# Redesigning a nanobody against a pentapeptide repeat protein

The starting design was a 116-residue nanobody (VHH), modelled against the repeating strands and loops of a pentapeptide repeat-containing protein from an Alphaproteobacteria bacterium.

Target sequence: MGRHARARKIPSMSVSKRFRTPHDSGRQVAILCKETGATLFMAELPKEADTEPPARRMGIALELALRAEADLSGADLRGVIAQDLQSFEGKLAGADFTGADLSNLECIGCDVRQTRFAGASLAKADFRGCDLRGADLTGADIRHAQFQFCNARGALFVNPLADQTYFWTTKLYDATFSGVEPGKIIFEDCNYSEPDAGED

Starting nanobody: EVQLVESGGGLVQAGGSLGLSCSASGLTFDKYDFGWYRQAPGKQREFVARIFERSFAQYADTVKGRFTISRDNAKNTVYLQMNSLKPEDTAVYYCSSSRPRLGTYWGQGTLVTVSS

The two are predicted to dock like this:
Amino acid sequence: MGRHARARKIPSMSVSKRFRTPHDSGRQVAILCKETGATLFMAELPKEADTEPPARRMGIALELALRAEADLSGADLRGVIAQDLQSFEGKLAGADFTGADLSNLECIGCDVRQTRFAGASLAKADFRGCDLRGADLTGADIRHAQFQFCNARGALFVNPLADQTYFWTTKLYDATFSGVEPGKIIFEDCNYSEPDAGED
Amino acid sequence: EVQLVESGGGLVQAGGSLGLSCSASGLTFDKYDFGWYRQAPGKQREFVARIFERSFAQYADTVKGRFTISRDNAKNTVYLQMNSLKPEDTAVYYCSSSRPRLGTYWGQGTLVTVSS
């Protein structure tokens, strides 16, 4: 499954098209801060998104925002459909992905502190080098997800759907694991403490 | 077979600089994350720096601002530039490479000695 959103796909803002009928102007999707309602990013969607449902259109907006390196801290992304999303150094602290479909997410170097993944699908997600401190994965589908080189101190893994879920070289001090059958989550080289590392 | 070969170690005065290199072979370089670790005599091996694909980097707090990890995918080489060196940086420095669930490959190490 390929990605739907490329930055080069903002065709409606050409000079000649500014004088056309308004049909090209209806492709904007705002990503809003949940707590304040402020616009964090205004996405100009490609015309190919015209046939997508609203949750998928928000997914395309999210892809564009991440490519633009927008600060999406506190973003309201509940129920977004963004399968196969790739995020490099994403700024997502406190974002709300409750009920989102983030299957096959690749998240590298992202700030996801206090991010809400409650009830989200993170099936086959790959978190590497991420800051997950205080993230809420209550009821999340983490089957086949992997967490490597992450800081997950204080994260909540309460009643997740887990199977072949893997944590490697990940800080798990004060993380909560409950409602998980034995053997469904594999831990390797976890709870490593960096001496004098100045933990946040 | 995966091989990691470190070079560039040596003796340097406190406050000085030294660049380390790690040549990697036997792997698809672009798909691996790489790291530098160090071990001083009588101490446990400790994390120094890590670089992911697309060059995102992480550092131990003790080296932030002084050390820079980088990668050159065309040369299959990872670098560690060490500036403002302190005697506490004296250690054998090891290059590592990893992919999820494949474990970690290690080089043989290169000695860095920082004299006062």

CDR2 made most of the contacts. Its Phe52 lay against target Ile108, Arg128, Gly129 and Phe149, while Arg50, Arg54, Phe56 and Gln58 met the surrounding surface. Asp33 in CDR1 and Glu53 in CDR2 formed salt bridges with target Arg128. In CDR3, Pro100 touched that same arginine and Arg101 rested on target Tyr166. Numbering runs sequentially along each chain, without an antibody scheme.

All structures and binding changes here came from a structure prediction model, and none was measured. Each mutant was built on and compared with the parent, the leading design at that point.

## Gln58Val/Leu102Arg

Gln58Val/Leu102Arg gave a predicted gain in binding. Gln58 in CDR2 had hydrogen-bonded to the backbone of target Gly129, whereas valine only grazed Gly129 and Phe149. CDR3 position 102 made no lasting contact with either side chain.

The nanobody settled differently, bringing framework Phe47 against target Phe149 and Thr169, and Pro100 against target Asp126. Glu53 lost its salt bridge and Arg101 left target Tyr166. The new seating may explain the gain, though neither substitution can be credited alone. This mutant became the parent.

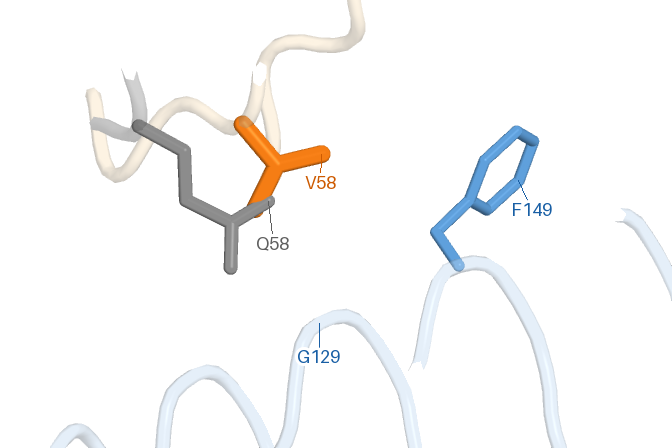
Gln58Val beside target Gly129 and Phe149, with the old side chain in gray, the new one in orange and target residues in blue. Only one of the repeated predictions is pictured each time, with dashes for its possible hydrogen bonds; some don't hold up in repeat predictions, and the text doesn't count them.

## Asp33Glu/Phe52Trp

Asp33Glu/Phe52Trp caused a large predicted loss, and the model could not place the nanobody reliably. Both substitutions kept the original chemistry but added size, one at the salt bridge to target Arg128 and the other at the aromatic ring beside it. There may be little spare room around that arginine.

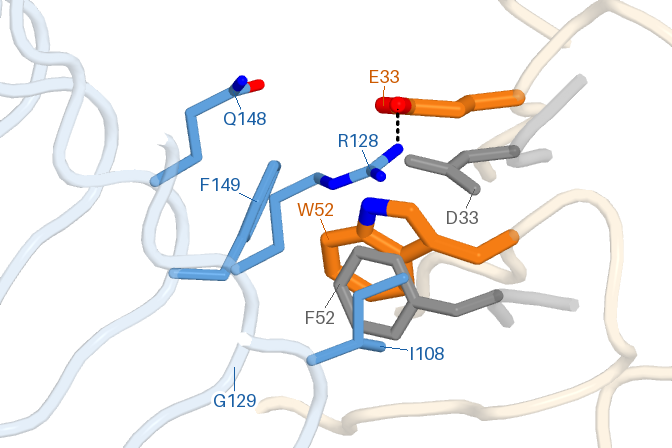
Phe52Trp and Asp33Glu with target Ile108, Arg128, Gly129, Gln148 and Phe149.

## Val58Met/Pro100Phe

Predicted binding was reduced by Val58Met/Pro100Phe. Methionine made fuller contact with target Gly129 and Phe149, and residue 100 moved from target Asp126 and Arg128 to Gln146 and Tyr166. Glu53 regained its salt bridge, but Phe47 left target Thr169 and Arg101 lost its hold on target Lys124, including a backbone hydrogen bond. The new packing apparently did not repay those losses.

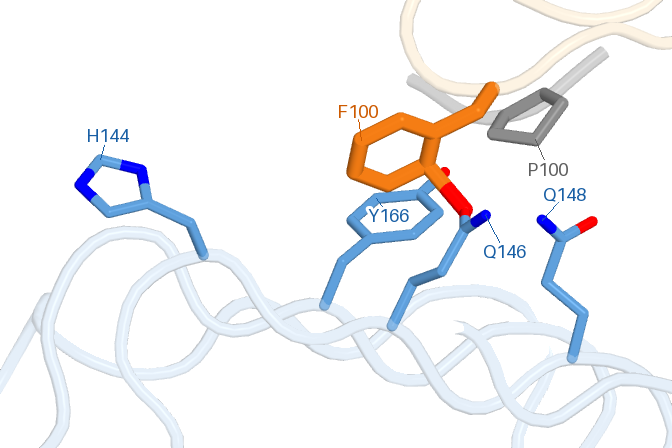
Pro100Phe near target His144, Gln146, Gln148 and Tyr166, with the parent overlaid on the mutant's pose.

## Phe52Arg/Phe56Asp

With Phe52Arg/Phe56Asp, predicted binding fell sharply and no dependable binding mode emerged. Two CDR2 rings became charged side chains. Arginine at 52 would face target Arg128, and aspartate at 56 would approach target Glu89, where the parent's ring also touched Phe88, Gly109 and Gly129. Lost hydrophobic packing and like-charge repulsion were both plausible causes.

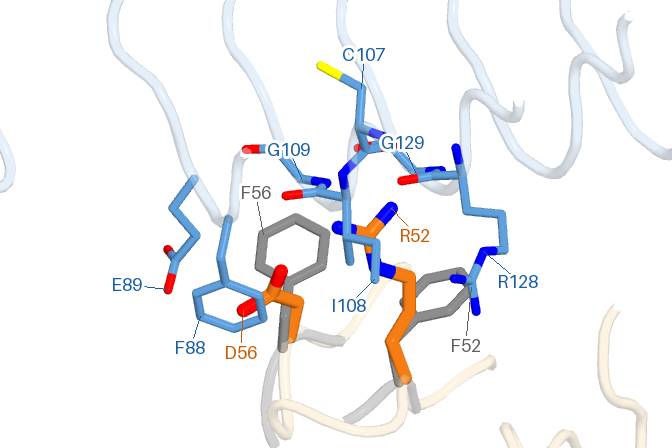
Phe52Arg and Phe56Asp overlaid on the parent's pose, near target Phe88, Glu89, Ile108 and Arg128.

## Glu53Asp/Val58Leu

Glu53Asp/Val58Leu produced a large predicted loss and left the complex unresolved. Glu53 had rested against target Ile108, which a shorter aspartate might struggle to reach, while leucine added bulk near target Gly129 and Phe149. These were mild changes, and the contacts do not explain so steep a drop.

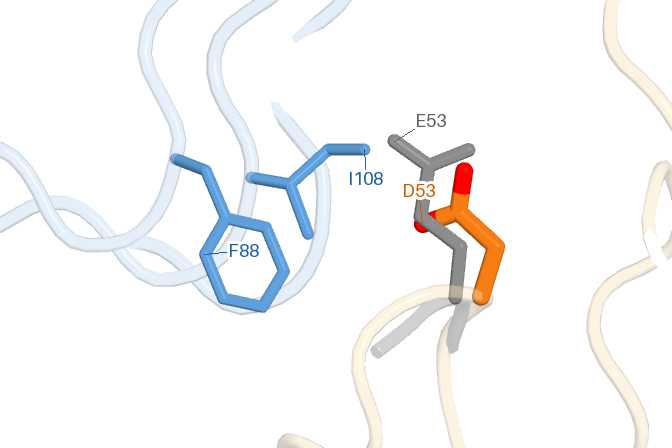
Glu53Asp overlaid on the parent's pose, beside target Phe88 and Ile108.

## Val58Met/Arg101Gly

Val58Met/Arg101Gly lowered predicted binding. Methionine again lay against target Gly129 and Phe149, but glycine gave up Arg101's hydrogen bonds to the backbones of target Lys124 and His144. The nanobody repositioned, Pro100 traded target Asp126 and Arg128 for Gln146, and Phe47 left target Thr169. Removing a CDR3 anchor may have hurt, although Val58Met had now appeared in two unfavorable mutants.

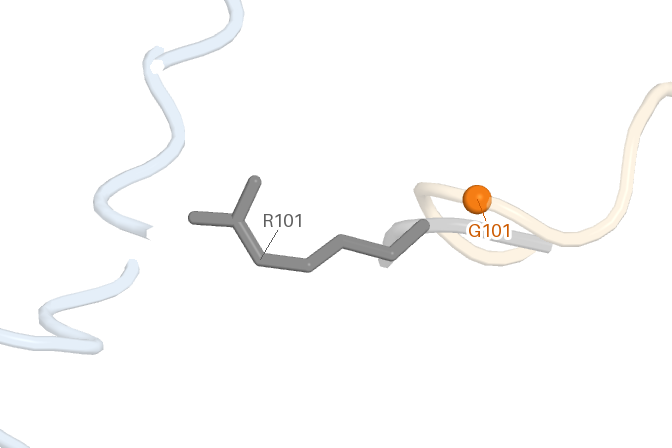
Arg101Gly, with the parent overlaid on the mutant's pose and no target residue near enough to show.

## Glu53Ile/Val58Phe

The pair Glu53Ile/Val58Phe brought a predicted loss. Isoleucine kept the contact with target Ile108, and phenylalanine met target Phe149, both reasonable hydrophobic matches. However, Phe47 again came away from target Thr169, and Arg101 no longer lay along target Lys124. A larger residue at 58 may have disturbed how the rest of the nanobody sat.

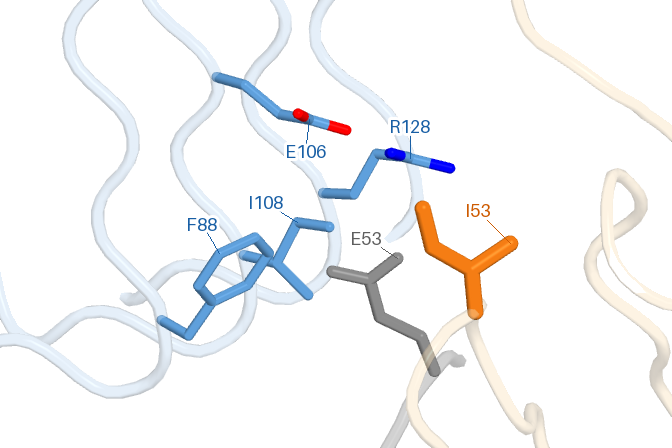
Glu53Ile among target Phe88, Glu106, Ile108 and Arg128.

## Arg50Tyr/Phe56Tyr

Predicted binding declined with Arg50Tyr/Phe56Tyr. Tyr50 touched target Phe149, as arginine had. Tyr56 kept target Phe88, Glu89 and Gly109 but lost Gly129. Its added hydroxyl may have suited that close-fitting surface less well, though such a modest contact change leaves the cause uncertain.

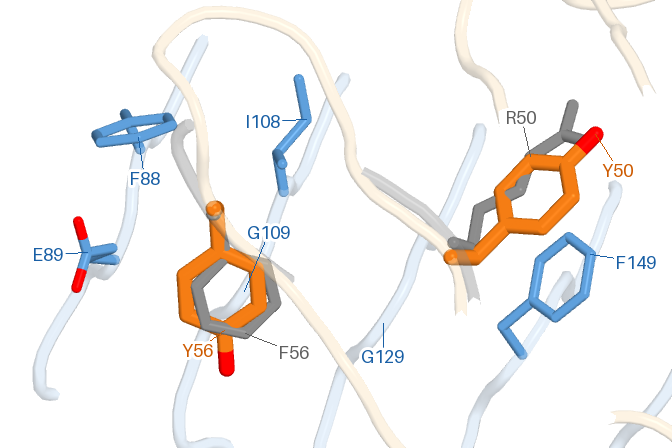
Phe56Tyr and Arg50Tyr with target Phe88, Glu89, Gly109, Gly129 and Phe149.

## Asp33Tyr/Phe56Tyr

Asp33Tyr/Phe56Tyr led to a large predicted loss, with no trustworthy docking. The preceding mutant had still docked with Tyr56, so suspicion fell mainly on Tyr33. It replaced the small acidic partner of target Arg128 with a bulky neutral ring that could not form a salt bridge.

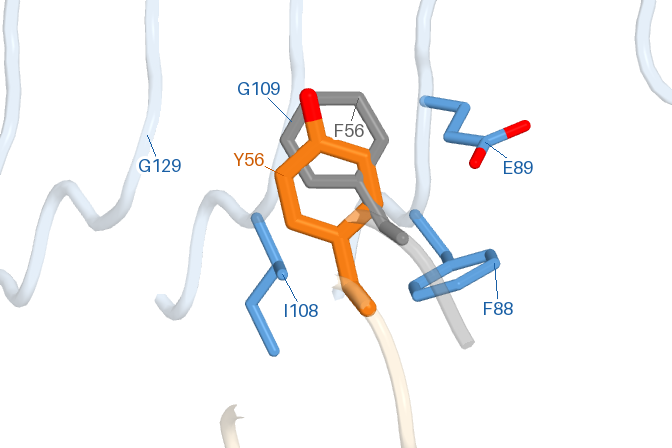
Phe56Tyr beside target Phe88, Glu89, Ile108, Gly109 and Gly129.

## Arg54Met/Phe56Leu

Predicted binding was greatly reduced by Arg54Met/Phe56Leu. Arg54 had lain against target Phe88, which methionine only brushed. Leu56 kept target Phe88 and Glu89 and reached Ile108, but lost Gly109 and Gly129. The nanobody shifted, restoring Glu53's salt bridge while pulling Pro100 off target Asp126 and Arg128.

Glycines leave the backbone exposed, and a flat ring probably covers it better than a branched leucine. Arginine can also interact with an aromatic face through its charge, an option methionine lacks.

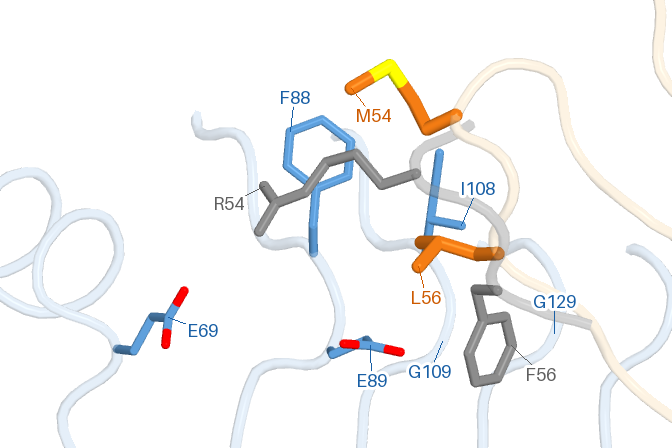
Phe56Leu and Arg54Met near target Phe88, Glu89, Ile108, Gly109 and Gly129.

## Phe52Asn/Pro100Ile

For Phe52Asn/Pro100Ile, the predicted loss was large and the nanobody's placement uncertain. Small, polar asparagine was unlikely to fill the space between target Ile108, Arg128, Gly129 and Phe149. Isoleucine also removed the proline that had constrained CDR3 beside target Asp126 and Arg128, so either change could have contributed.

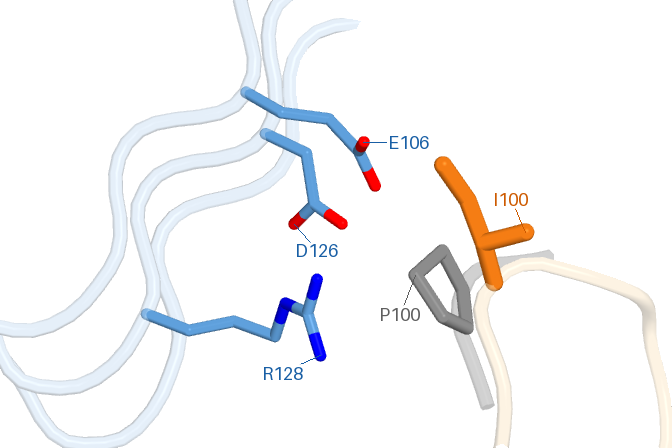
Pro100Ile overlaid on the parent's pose, near target Glu106, Asp126 and Arg128.

## Glu53Thr/Ser98Arg

Predicted binding was improved by Glu53Thr/Ser98Arg. Ser98 in CDR3 had made no persistent contact, but arginine formed a salt bridge with target Glu188, hydrogen-bonded to Tyr166 and lay against Trp168. Its long, positively charged side chain was well suited to an acid flanked by aromatic rings.

Thr53 touched target Ile108 and Arg128 only lightly, and removed a negative charge that had started out near target Glu106. Arg50 gained target Trp168, Phe56 gained Ile108 and Val58 closed onto Phe149, while Pro100 left Asp126 and Arg128. Arg98 offered the clearest explanation, but it was not tested alone. Both substitutions were carried forward.

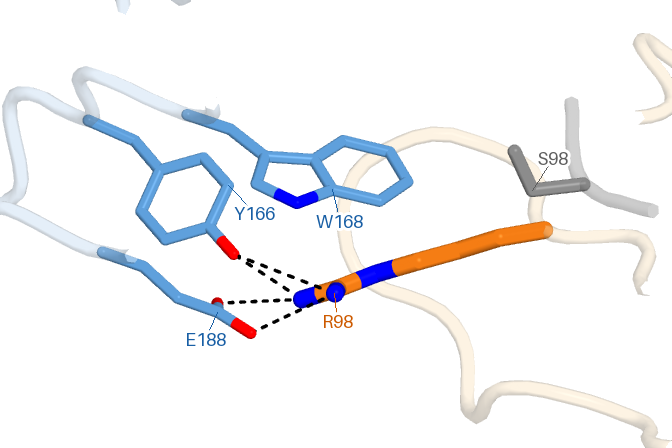
Ser98Arg with target Tyr166, Trp168 and Glu188.

## Asp33Gly/Arg98Lys

Asp33Gly/Arg98Lys resulted in a large predicted loss. Lysine preserved the contacts with target Glu188 and Trp168, though not the hydrogen bond to Tyr166. Glycine abolished the salt bridge to target Arg128, and Phe52 slipped away from target Ile108 and Gly129. This suggested that Asp33 also helped hold the neighboring CDR2 packing in place.

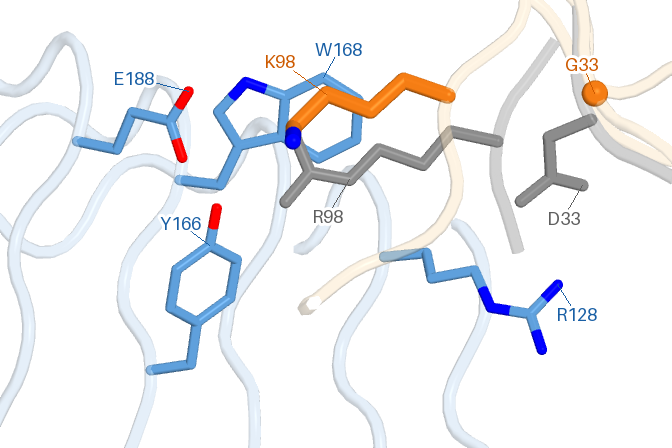
Arg98Lys and Asp33Gly with target Arg128, Tyr166, Trp168 and Glu188.

## Arg50Asn/Phe56Leu

A predicted loss followed Arg50Asn/Phe56Leu. The shorter Asn50 retained target Phe149 but no longer reached Trp168. Leu56 held target Phe88 and Ile108 while losing Glu89 and, once again, both glycines. Thr53 gained a hydrogen bond to target Arg128, but Arg98 lost its links to target Tyr166 and Glu188. Trimming CDR2 thus appeared to loosen CDR3 as well.

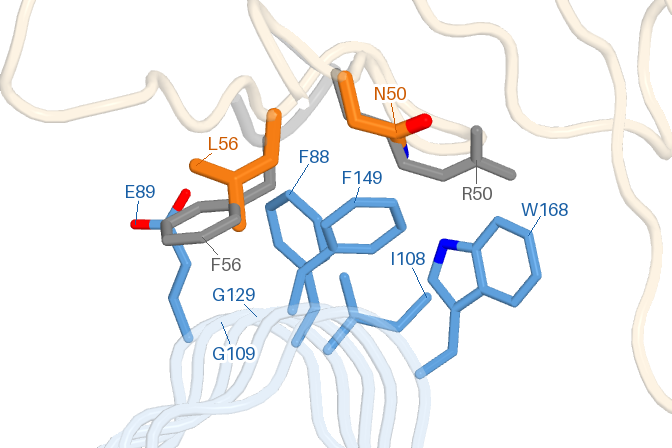
Phe56Leu and Arg50Asn with target Phe88, Ile108, Gly109, Gly129, Phe149 and Trp168.

## Arg50Tyr/Val58Tyr

Arg50Tyr/Val58Tyr cut predicted binding heavily, and the model found no convincing arrangement. Arg50 and Val58 had both rested on target Phe149, with Arg50 also reaching Trp168. Tyr50 had docked in an earlier mutant, so two large rings competing for this surface may have been the problem.

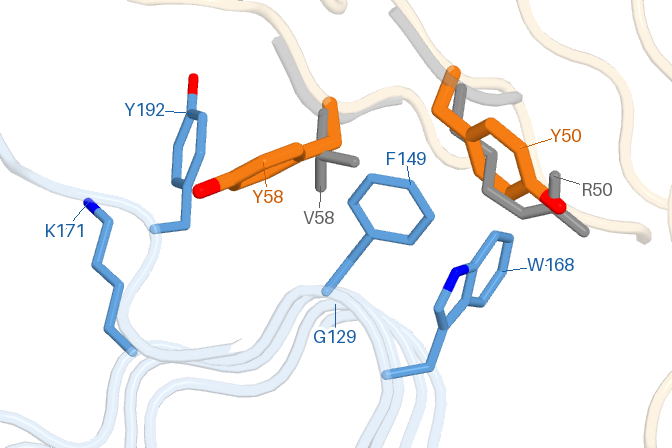
Arg50Tyr and Val58Tyr near target Gly129, Phe149, Trp168, Lys171 and Tyr192.

## Asp33Gln/Arg101His

With Asp33Gln/Arg101His came a large predicted loss and an ill-defined complex. Glutamine could not supply the charge that paired with target Arg128, and histidine shortened a side chain that in this parent touched target Gln146. Every replacement of Asp33 had accompanied a steep drop, although always alongside another substitution.

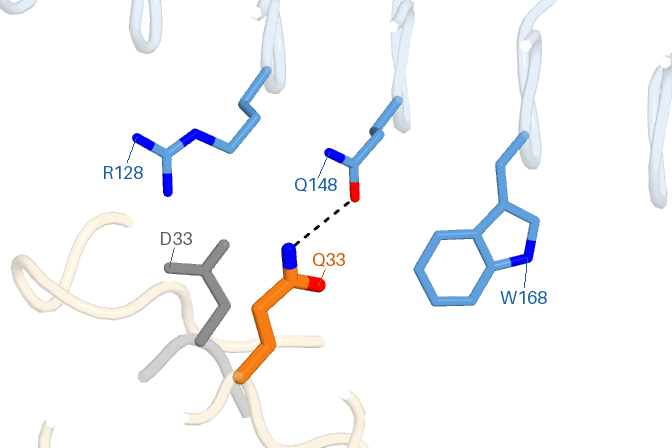
Asp33Gln beside target Arg128, Gln148 and Trp168.

## Arg99Lys/Pro100Leu

Arg99Lys/Pro100Leu yielded a predicted gain. Neither arginine nor lysine at CDR3 position 99 held a stable contact. Pro100 had touched target Gln146, whereas leucine spread across Gln146, Gln148, Tyr166 and Trp168. A medium-sized aliphatic side chain plausibly fitted against those rings, next to Arg98, though Lys99 could have acted indirectly. This mutant became the new parent.

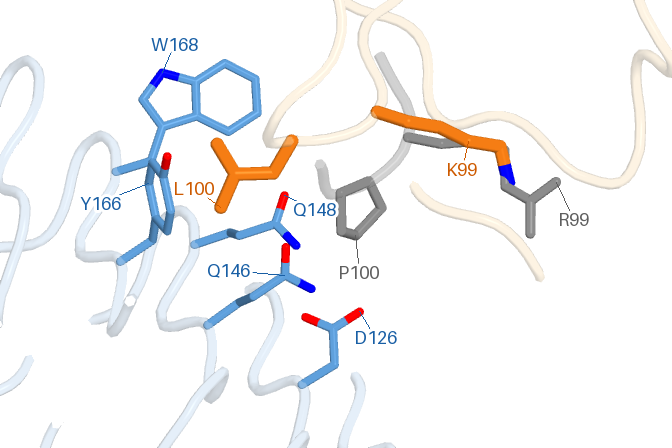
Pro100Leu and Arg99Lys near target Asp126, Gln146, Gln148, Tyr166 and Trp168.

## Phe56Tyr/Leu100Pro

Phe56Tyr/Leu100Pro reduced predicted binding. Tyr56 touched the same target residues as phenylalanine, and the restored proline also kept leucine's partners, Gln146, Gln148, Tyr166 and Trp168. Contacts alone therefore did not explain the loss. Closeness of fit or the cost of burying a hydroxyl may have mattered, and the parent was retained.

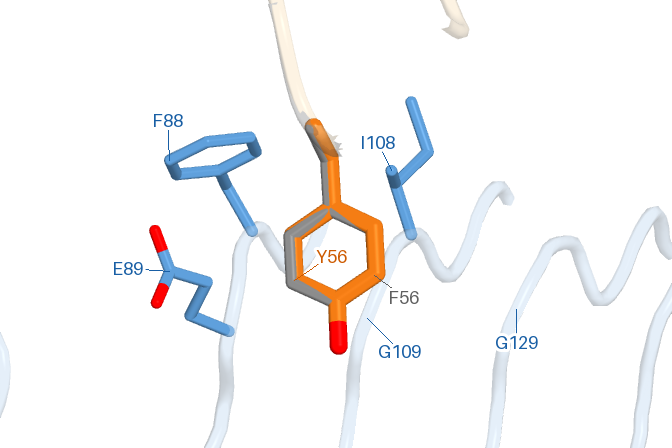
Phe56Tyr with target Phe88, Glu89, Ile108, Gly109 and Gly129.

## The final design

The best design carried Glu53Thr/Gln58Val/Ser98Arg/Arg99Lys/Pro100Leu/Leu102Arg. It showed a large predicted gain over the start, with a confidently modelled interface.

Final nanobody: EVQLVESGGGLVQAGGSLGLSCSASGLTFDKYDFGWYRQAPGKQREFVARIFTRSFAVYADTVKGRFTISRDNAKNTVYLQMNSLKPEDTAVYYCSSRKLRRGTYWGQGTLVTVSS

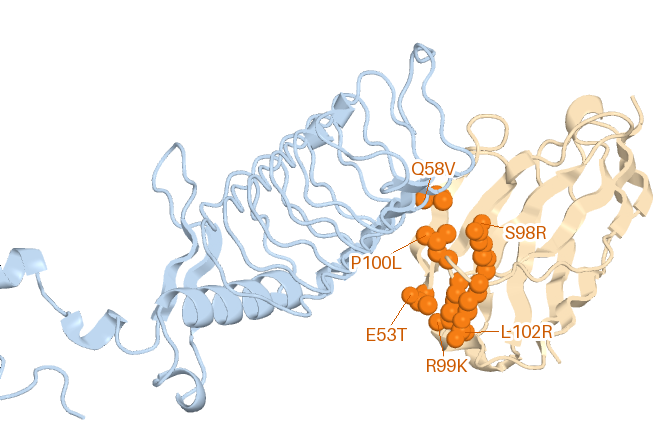
The final complex, with the target in pale blue, the nanobody in pale orange and side chains changed from the start as orange spheres.

## What this target wants from a binder

The predictions favor a short acid at nanobody position 33, paired with target Arg128, and phenylalanines at 52 and 56 to cover the surface formed by target Phe88, Ile108, Gly109, Gly129 and Phe149. Around that core, they favor Arg54 against target Phe88, a small neutral Thr53 hydrogen-bonded to target Arg128, and Phe47, Arg50 and a compact Val58 around target Phe149.

In CDR3, they favor Arg98 reaching target Glu188 and Trp168, with Leu100 spanning target Gln146, Gln148, Tyr166 and Trp168. Arg101 finished against target Tyr166 and hydrogen-bonded to the backbone of Gln164. Positions 99 and 102 made no lasting contact, so their preferences remain unclear. Framework Asp61 ended up near target Asp200, a possible repulsion that went untested.

The predictions argue against replacing Asp33 or either CDR2 phenylalanine, even with close relatives, against enlarging residue 58, and against exchanging the interface arginines. Because every mutant paired two substitutions, the firmest of these lessons are those that recurred with different partners.